The binder covers a largely helical surface of a DUF2007 domain-containing protein from Flavobacteriaceae. Several isoleucines and a phenylalanine form a hydrophobic patch there, with charged side chains alongside and the target's C-terminus at one end. The binder is an antibody Fv, with heavy and light chains each numbered sequentially. All structures and binding effects described here are computed, not measured.

Target sequence: MTEEYTKVFTESTIIVKRLHTILKEAGVSSRLSDRVESARLGGFGVPPNSVELFVLNEDIKKAQPIIDSFKEKINS

Starting design: VH: EVQLVQSGAEVKKPGASVKVSCKASGYTFTNVIIHWVRQAPGQGLEWIGGIMPSKGKLFYRRKFQGRVTMTADTSTSTVYMELSSLRSEDTAVYYCARADFIQPEEVYWGQGTLVTVSS VL: DVQVTQSPSSLSASVGDRVTITCRSSESLYYPVGIYELSWYLHKPGKAPQLLIYEASKRPSGVPDRFSGSGSGTDFTLTISSLQPEDFATYYCQQDKKHRLTFGQGTKVEIK

Predicted starting complex, target first:
């Protein structure tokens, strides 16, 4: 069974990891584009604020209010 | 690791102004707000306002709007709180506190600055 | 601004007692789902406030496990499961919705 994800957020690693934790606590599955090897490559070829967060398509309706609230907090 | 060191105690007369400094070491100003909180004798903790140094954004409690000015000097990692038109009820210990809105467990407080307003 | 109200204003208890302090906010502190923007602080004279609980129920490293937080929405509780002599202090709940802080009026805990 192929799982389908949609990109919902892009930011620095620490910010994306925080949102991933919030979504996980809310029962929303999400993935980062940042792989274990990305840390080993030390930002080679990867610009700042380029870590991507993906949410499982079936969870987008649940996730969107959480993501919007988070964006408001970090941008207010 | 992270330390906030505040300027020394001040004695002021009513109508004067006071400017308290808060110098931070061991961190950058990304994703943080420097809050100012005071405690008058026999009273609880009272939030005055905050500054987000990375964006220059200010949050003043309505009670203090018009009397308080908060600024940051990122080159010296120092934030300032100036309170004008002082009254005797402004006598308090003033604290700065660093809050990280991405890592909420990371909270650090300065040692406090006593400001005494008396005639 | 969001108001928070603590109960009781003060209490006296003996070492070993279970102590419960409540905090009620004027509006929901829910933000985002599963996150409540409510913290508890301990404050002793001459010292800076000390964070005990963040996000309603989470305990920072170094805070003894006799301190616990619970609650949701508008109603929150700090519990000290077995009061120790060093726990005599004033306790504050604090909300930070939209980066604007409000402290409860404080609860003074006195050891008999």
């Amino acid at each position: 069974m192929t799982e389908e994800y949609t990109k919902v957020f892009t930011e620095s690693t620490i910010i994306v990891k925080r949102l991933h934790t919030i979504l996980k606590e809310a029962g929303v599955s999400s993935r980062l584009s940042d792989r274990v090897e990305s840390a080993r490559l030390g930002g080679f070829g990867v610009p700042p604020n380029s870590v991507e967060l993906f949410v499982l398509n079936e969870d987008i309706k649940k996730a969107q209010p959480i993501i919007d609230s988070f964006k408001e907090k970090i941008n207010s | 690791e992270v330390q906030l060191v505040q300027s020394g105690a001040e004695v002021k007369k009513p109508g004067a102004s006071v400017k308290v400094s808060c110098k931070a070491s061991g961190y950058t100003f990304t994703n943080v707000i420097i809050h100012w909180v005071r405690q008058a004798p026999g009273q609880g903790l009272e939030w005055i306002g905050g500054i987000m140094p990375s964006k220059g954004k200010l949050f003043y409690r309505r009670k203090f709007q018009g009397r308080v000015t908060m600024t940051a000097d990122t080159s010296t990692s120092t934030v300032y709180m100036e309170l004008s038109s002082l009254r005797s009820e402004d006598t308090a210990v003033y604290y700065c506190a660093r809050a990280d809105f991405i890592q909420p467990e990371e909270v650090y407080w300065g040692q406090g600055t006593l400001v005494t307003v008396s005639s | 601004d969001v108001q928070v109200t603590q109960s009781p204003s003060s209490l006296s208890a003996s070492v070993g007692d279970r102590v419960t302090i409540t905090c009620r906010s004027s509006e929901s502190l829910y933000y985002p789902v599963g996150i409540y923007e409510l913290s508890w602080y301990l404050h002793k004279p001459g010292k800076a406030p000390q964070l005990l609980i963040y996000e309603a129920s989470k305990r920072p490293s170094g805070v003894p496990d006799r301190f616990s937080g619970s609650g949701s929405g508008t109603d929150f509780t700090l519990t000290i499961s077995s009061l120790q002599p060093e726990d005599f202090a004033t306790y504050y709940c604090q909300q930070d919705k939209k980066h604007r802080l409000t402290f409860g009026q404080g609860t003074k805990v006195e050891i008999k």

In the starting model, heavy Ile102 in CDR-H3 rests against target Ile14, Ile15 and Arg18. From CDR-L1, light Tyr31, Pro32, Val33 and Ile35 cover the area around target Ile22, Ile66 and Phe70. Light Glu37 and Asp96 form salt bridges with target Lys73, light Glu55 with target Arg18, and light Lys58 with target Glu25. CDR-H2 reaches the target's last residue, Ser76.

Swap in heavy F59G + I102L and the binder is predicted to end up weaker than the starting design, which stays in place. Heavy Phe59 only grazes target Ser76, whereas heavy Ile102 has its hydrophobic contacts and a backbone hydrogen bond to target Arg18. Glycine removes a ring and adds flexibility, while leucine keeps the hydrophobic bulk but moves the branch point. The variant has no reliable bound model, so the loss cannot be traced to either swap.

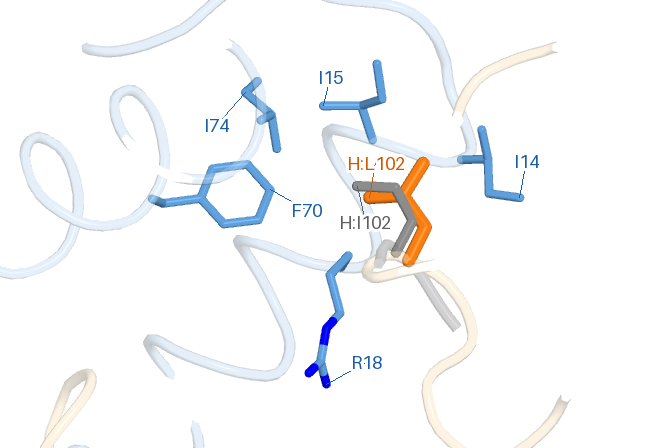
Heavy I102L is shown near target Ile14, Ile15 and Arg18, with the old side chain gray, the new one orange and target residues blue. Dashes in these pictures mark polar contacts in a single prediction; the text goes by what most predictions agree on, which may be fewer bonds.

Were the binder to take on light I35L + E37V, the expected result would be a loss of binding strength, so neither swap is kept. Light Ile35 lies against target Ile22, and light Glu37 pairs with target Lys73. The new contacts are uncertain, but valine cannot form a salt bridge, which is one plausible cost.

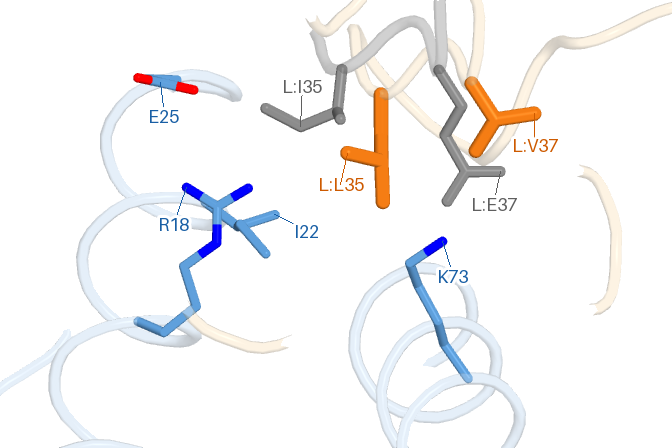
Light I35L + E37V is shown with target Arg18, Ile22, Glu25 and Lys73.

Relative to the best design so far, still the starting one, heavy I102D + light Y31F makes the predicted interaction much weaker. The light swap removes only a hydroxyl from the ring beside target Ser69, Phe70 and Lys73. The heavy swap puts a charge where isoleucine meets target Ile14 and Ile15. Burying a carboxylate is costly, so aspartate is the likelier cause, though no dependable pose confirms this.

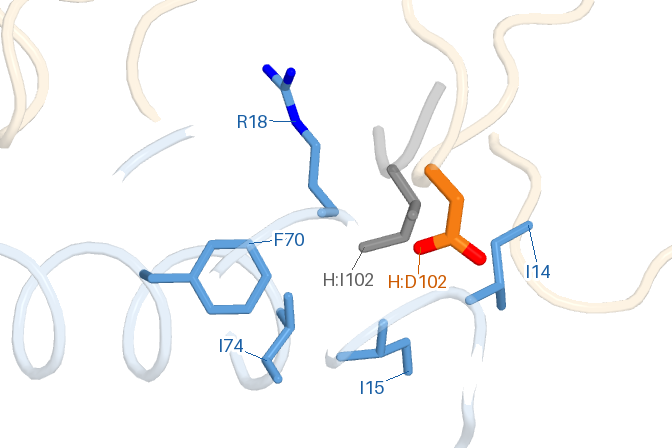
Heavy I102D is overlaid on the earlier design's pose, beside target Ile14, Ile15 and Arg18.

The computed outcome of heavy P104N + light V33L is a greatly destabilized complex, and the pair is dropped. Heavy Pro104 leans on target Arg18, and light Val33 touches target Ala26 and Ile66. Losing proline may loosen CDR-H3, and leucine may be too long for the valine's site. Both ideas are tentative, since the variant cannot be placed with confidence.

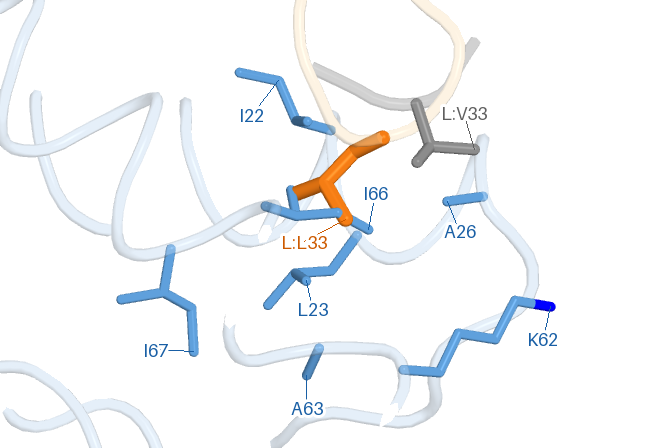
Light V33L is overlaid on the earlier design's pose, among target Ile22, Ala26 and Ile66.

Heavy F59T + light H99G, when placed in the best design so far, shifts predicted binding sharply for the worse and is set aside. Light His99 lies along target Lys73 and hydrogen-bonds to its backbone, while heavy Phe59 has just its marginal contact with target Ser76. The bound geometry is unresolved, but glycine has no side chain to take over the histidine's work.

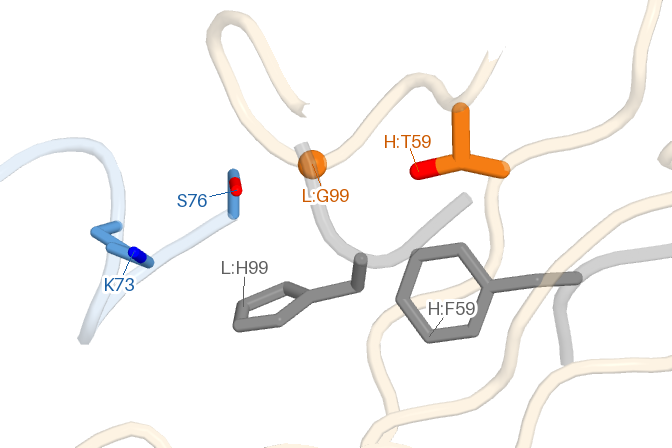
Heavy F59T + light H99G is shown with target Lys73 and Ser76.

Swap in heavy K57F + heavy I102W + light K98N and the binder is expected to end up far weaker, leaving the starting design ahead. Heavy Lys57 touches target Ser76 and bonds to its backbone, and light Lys98 scarcely reaches target Glu72. A phenylalanine side chain cannot make that hydrogen bond, and tryptophan may crowd the site of heavy Ile102. No trustworthy pose separates these possibilities.

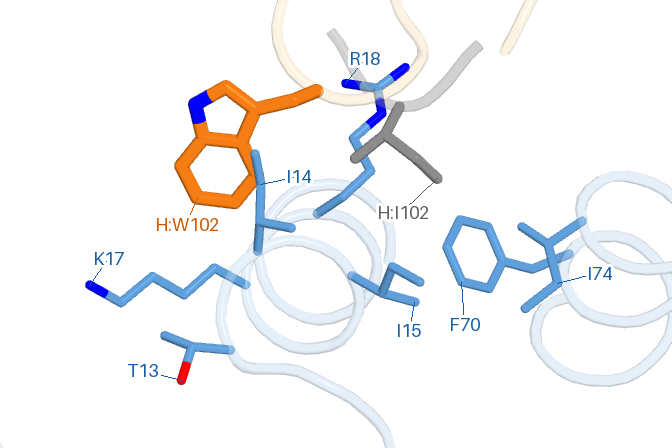
Heavy I102W is overlaid on the earlier design's pose, near target Ile14, Ile15, Arg18 and Phe70.

Were the binder to take on light Y31W + V33A, the predicted result would be improved binding, and this becomes the best design so far. Light Trp31 keeps the tyrosine's contacts with target Ser69, Phe70 and Lys73 and also reaches target Ile22, which light Pro32 gives up for target Ser69. Light Ala33 holds target Ile66 but loses target Ala26. Elsewhere, heavy Ile102 gains target Phe70, and light Asp96 loses its salt bridge. A larger ring with a smaller neighbor may fit the hydrophobic patch better.

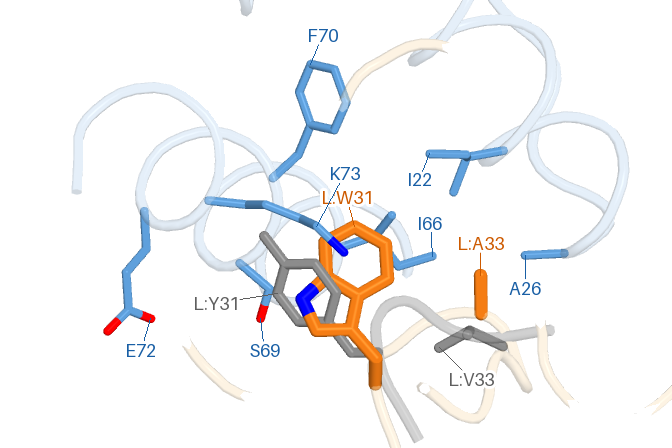
Light Y31W + V33A is shown with target Ile22, Ala26, Ile66, Ser69, Phe70 and Lys73.

Relative to that new best, heavy K55Q + I102T makes the modelled interaction weaker and is not kept. Heavy Gln55 preserves the lysine's hydrogen bond to the backbone of target Ile74. Heavy Thr102 still touches target Ile15 and Arg18 but loses target Ile14 and Phe70, along with the backbone bond to target Arg18. The smaller, more polar side chain probably covers this patch less well, even though the light Asp96 salt bridge returns.

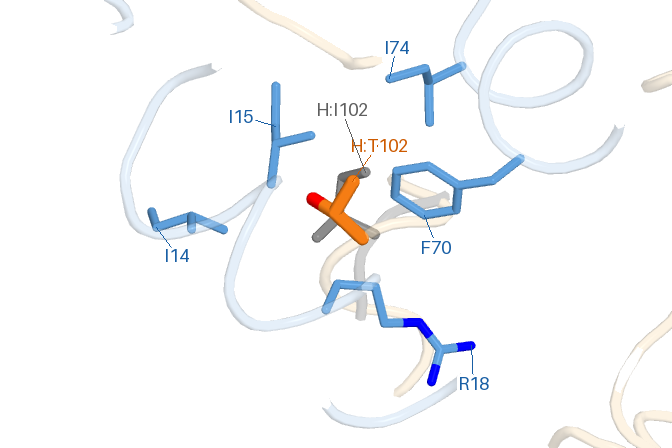
Heavy I102T is shown with target Ile14, Ile15, Arg18 and Phe70.

The predicted outcome of heavy F101E + I102E is a far less stable complex, so the best design so far stands. Before the swaps, heavy Phe101 meets target Ile74, and heavy Ile102 meets target Ile14, Ile15, Arg18 and Phe70. No reliable pose emerges afterward. Despite the nearby target Arg18 and Lys73, this surface seems too hydrophobic for adjacent glutamates.

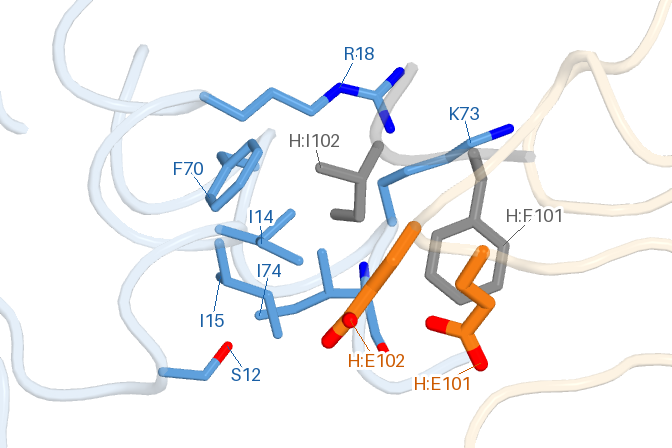
Heavy F101E + I102E is shown with target Ile14, Ile15, Arg18, Phe70, Lys73 and Ile74.

Heavy M52R + light P32V, when placed in the best design so far, shifts computed binding strongly for the better, and both swaps carry forward. Where methionine only brushes target Ser76, heavy Arg52 hydrogen-bonds to its backbone. Light Val32 touches target Ile66 and Ser69 just as proline does. Heavy Phe101 gains target Lys73 and light His99 gains target Ser76, while light Trp31 loses target Ser69 and light Ala33 loses target Ile66. A firmer hold on the C-terminus or a less constrained CDR-L1 could account for the gain.

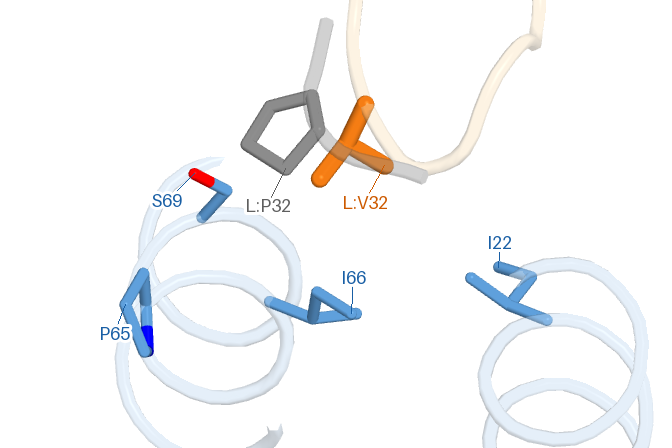
Light P32V is shown with target Ile22, Pro65, Ile66 and Ser69.

Swap in heavy R52N + light E37Q + light H99V and the binder ends up weaker in the prediction, so none is retained. Heavy Asn52 and light Val99 make no persistent target contact, giving up the arginine's bond to target Ser76 and the histidine's bonds and packing at target Lys73 and Ser76. Light Gln37 turns the salt bridge with target Lys73 into a hydrogen bond. Small packing gains in CDR-L1 apparently do not make up for this.

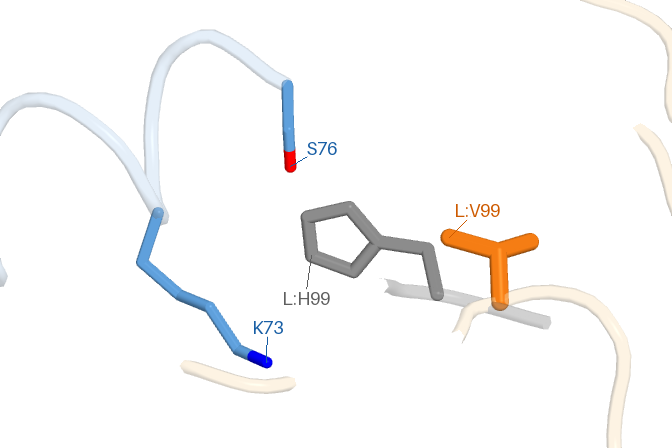
Light H99V is shown with target Lys73 and Ser76.

Were the binder to take on heavy F59D + light H99V, the computed result would be weaker binding, and this pair is also dropped. Heavy Asp59 loses the faint contact with target Ser76, and light Val99 again fails to engage, although the backbone of light Lys97 gains a bond to target Lys73. Heavy Arg52 and light Glu37 are intact here, which points toward the histidine without excluding a role for heavy Phe59.

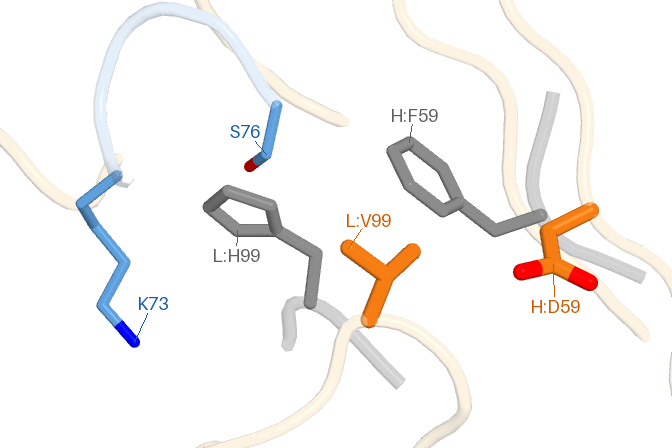
Heavy F59D + light H99V is shown with target Lys73 and Ser76.

Relative to the best design so far, heavy F101L + heavy I102L + light V32T makes the predicted interaction stronger, and all three carry forward. Heavy Leu101 only skims target Arg18 and Lys73, giving up the phenylalanine's packing on target Phe70, Lys73 and Ile74 and a backbone bond to target Arg18. Heavy Leu102 keeps target Ile14, Ile15 and Arg18 but not Phe70, and light Thr32 keeps target Ser69 but not Ile66. Light Trp31 regains target Ser69, and light Ala33 regains target Ile66. With so much lost, the contacts do not explain the improvement. Heavy I102L also appears in the first design, so its merit cannot be read from that pairing alone.

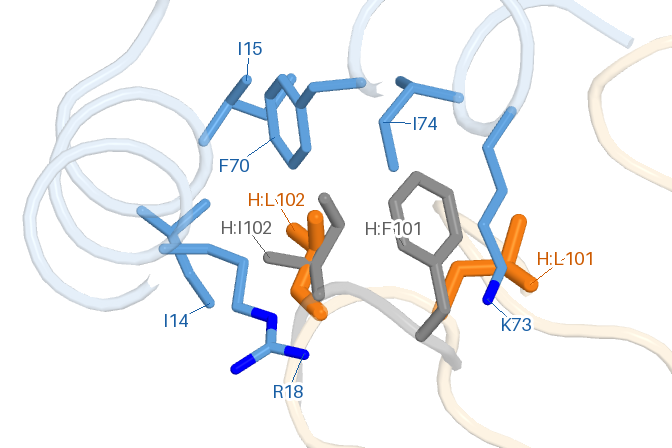
Heavy F101L + I102L is shown with target Ile14, Ile15, Arg18, Phe70, Lys73 and Ile74.

The modelled outcome of heavy R52N + light W31F is a complex about as stable as before, and the best design so far stays. Heavy Asn52 loses the backbone bonds to target Ile74 and Ser76. Light Phe31 keeps its packing on target Ser69, Phe70 and Lys73 but loses target Ile22 and a bond to the backbone of target Ser69, while light Thr32 picks up target Ile66. Neither arginine nor tryptophan appears essential in this setting.

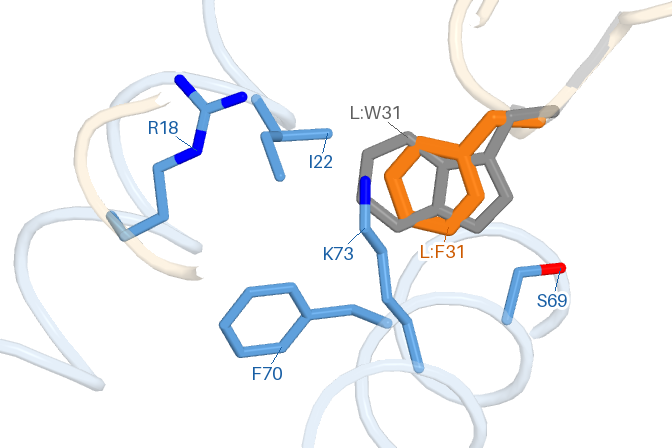
Light W31F is shown with target Ile22, Ser69, Phe70 and Lys73.

Heavy L102Y + light W31Y + light A33E, when placed in the best design so far, shifts expected binding unfavorably and is not kept. Heavy Tyr102 adds target Phe70 and Ile74 to the leucine's contacts, while light Tyr31 loses target Ile22 and Phe70. Light Glu33 trades target Ile22 for Ala26 and sets a charge against target Ile66, and light His99 loses its bond to the backbone of target Lys73. A poorer light-chain fit may outweigh the added heavy-chain contact.

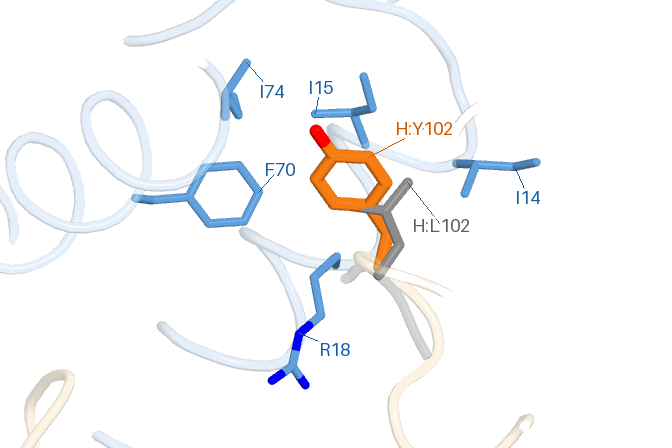
Heavy L102Y is shown with target Ile14, Ile15, Arg18, Phe70 and Ile74.

Swap in heavy R52N + L101I and the binder is predicted to bind much like the best design so far, which it does not replace. Heavy Asn52 gives up the arginine's hydrogen bonds and only grazes target Ser76. Heavy Ile101 reaches target Ile74, which leucine does not, and heavy Leu102 gains a backbone bond to target Arg18. These changes may cancel, or each may matter little.

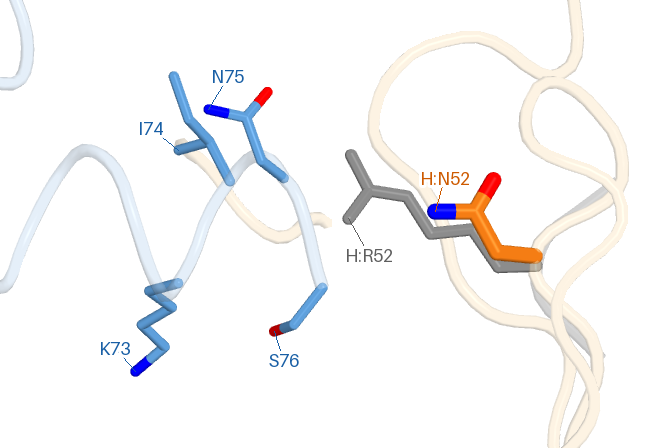
Heavy R52N is shown with target Lys73, Ile74, Asn75 and Ser76.

The best design overall carries heavy M52R + F101L + I102L and light Y31W + P32T + V33A. It is predicted to bind far better than the starting design, and its interface is modelled with confidence.

Final design: VH: EVQLVQSGAEVKKPGASVKVSCKASGYTFTNVIIHWVRQAPGQGLEWIGGIRPSKGKLFYRRKFQGRVTMTADTSTSTVYMELSSLRSEDTAVYYCARADLLQPEEVYWGQGTLVTVSS VL: DVQVTQSPSSLSASVGDRVTITCRSSESLYWTAGIYELSWYLHKPGKAPQLLIYEASKRPSGVPDRFSGSGSGTDFTLTISSLQPEDFATYYCQQDKKHRLTFGQGTKVEIK

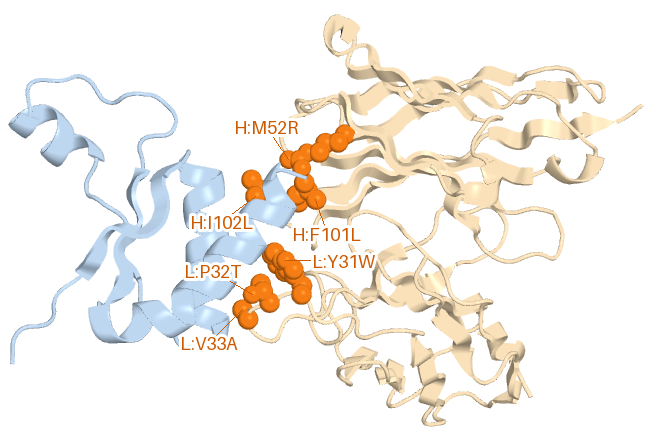
The whole final complex is shown with the target pale blue, the binder pale orange and the side chains that differ from the start as orange spheres.

Because no swap is tested alone, the preferences at single positions are inferences. The predictions favor a medium-sized aliphatic side chain, leucine or isoleucine, at heavy 102 against target Ile14, Ile15 and Arg18, with a hydrophobic neighbor at heavy 101. They favor an aromatic ring at light 31 over target Ser69, Phe70 and Lys73, with tryptophan and phenylalanine both serving. Beside it, the better designs have threonine or valine at light 32 and a small alanine at light 33 near target Ile66.

Around this core, the favored designs keep light Glu37 and His99 on target Lys73, light Glu55 on target Arg18 and light Lys58 on target Glu25, though the last two pairings are never varied. Heavy Arg52 bonds to the target's C-terminal backbone but appears replaceable. The predictions disfavor designs with acidic, small polar or bulky aromatic residues at heavy 102, an acid at heavy 101, or longer side chains at light 33. Every design that replaces light Glu37, light His99, heavy Phe59 or heavy Pro104 is also predicted to bind less well.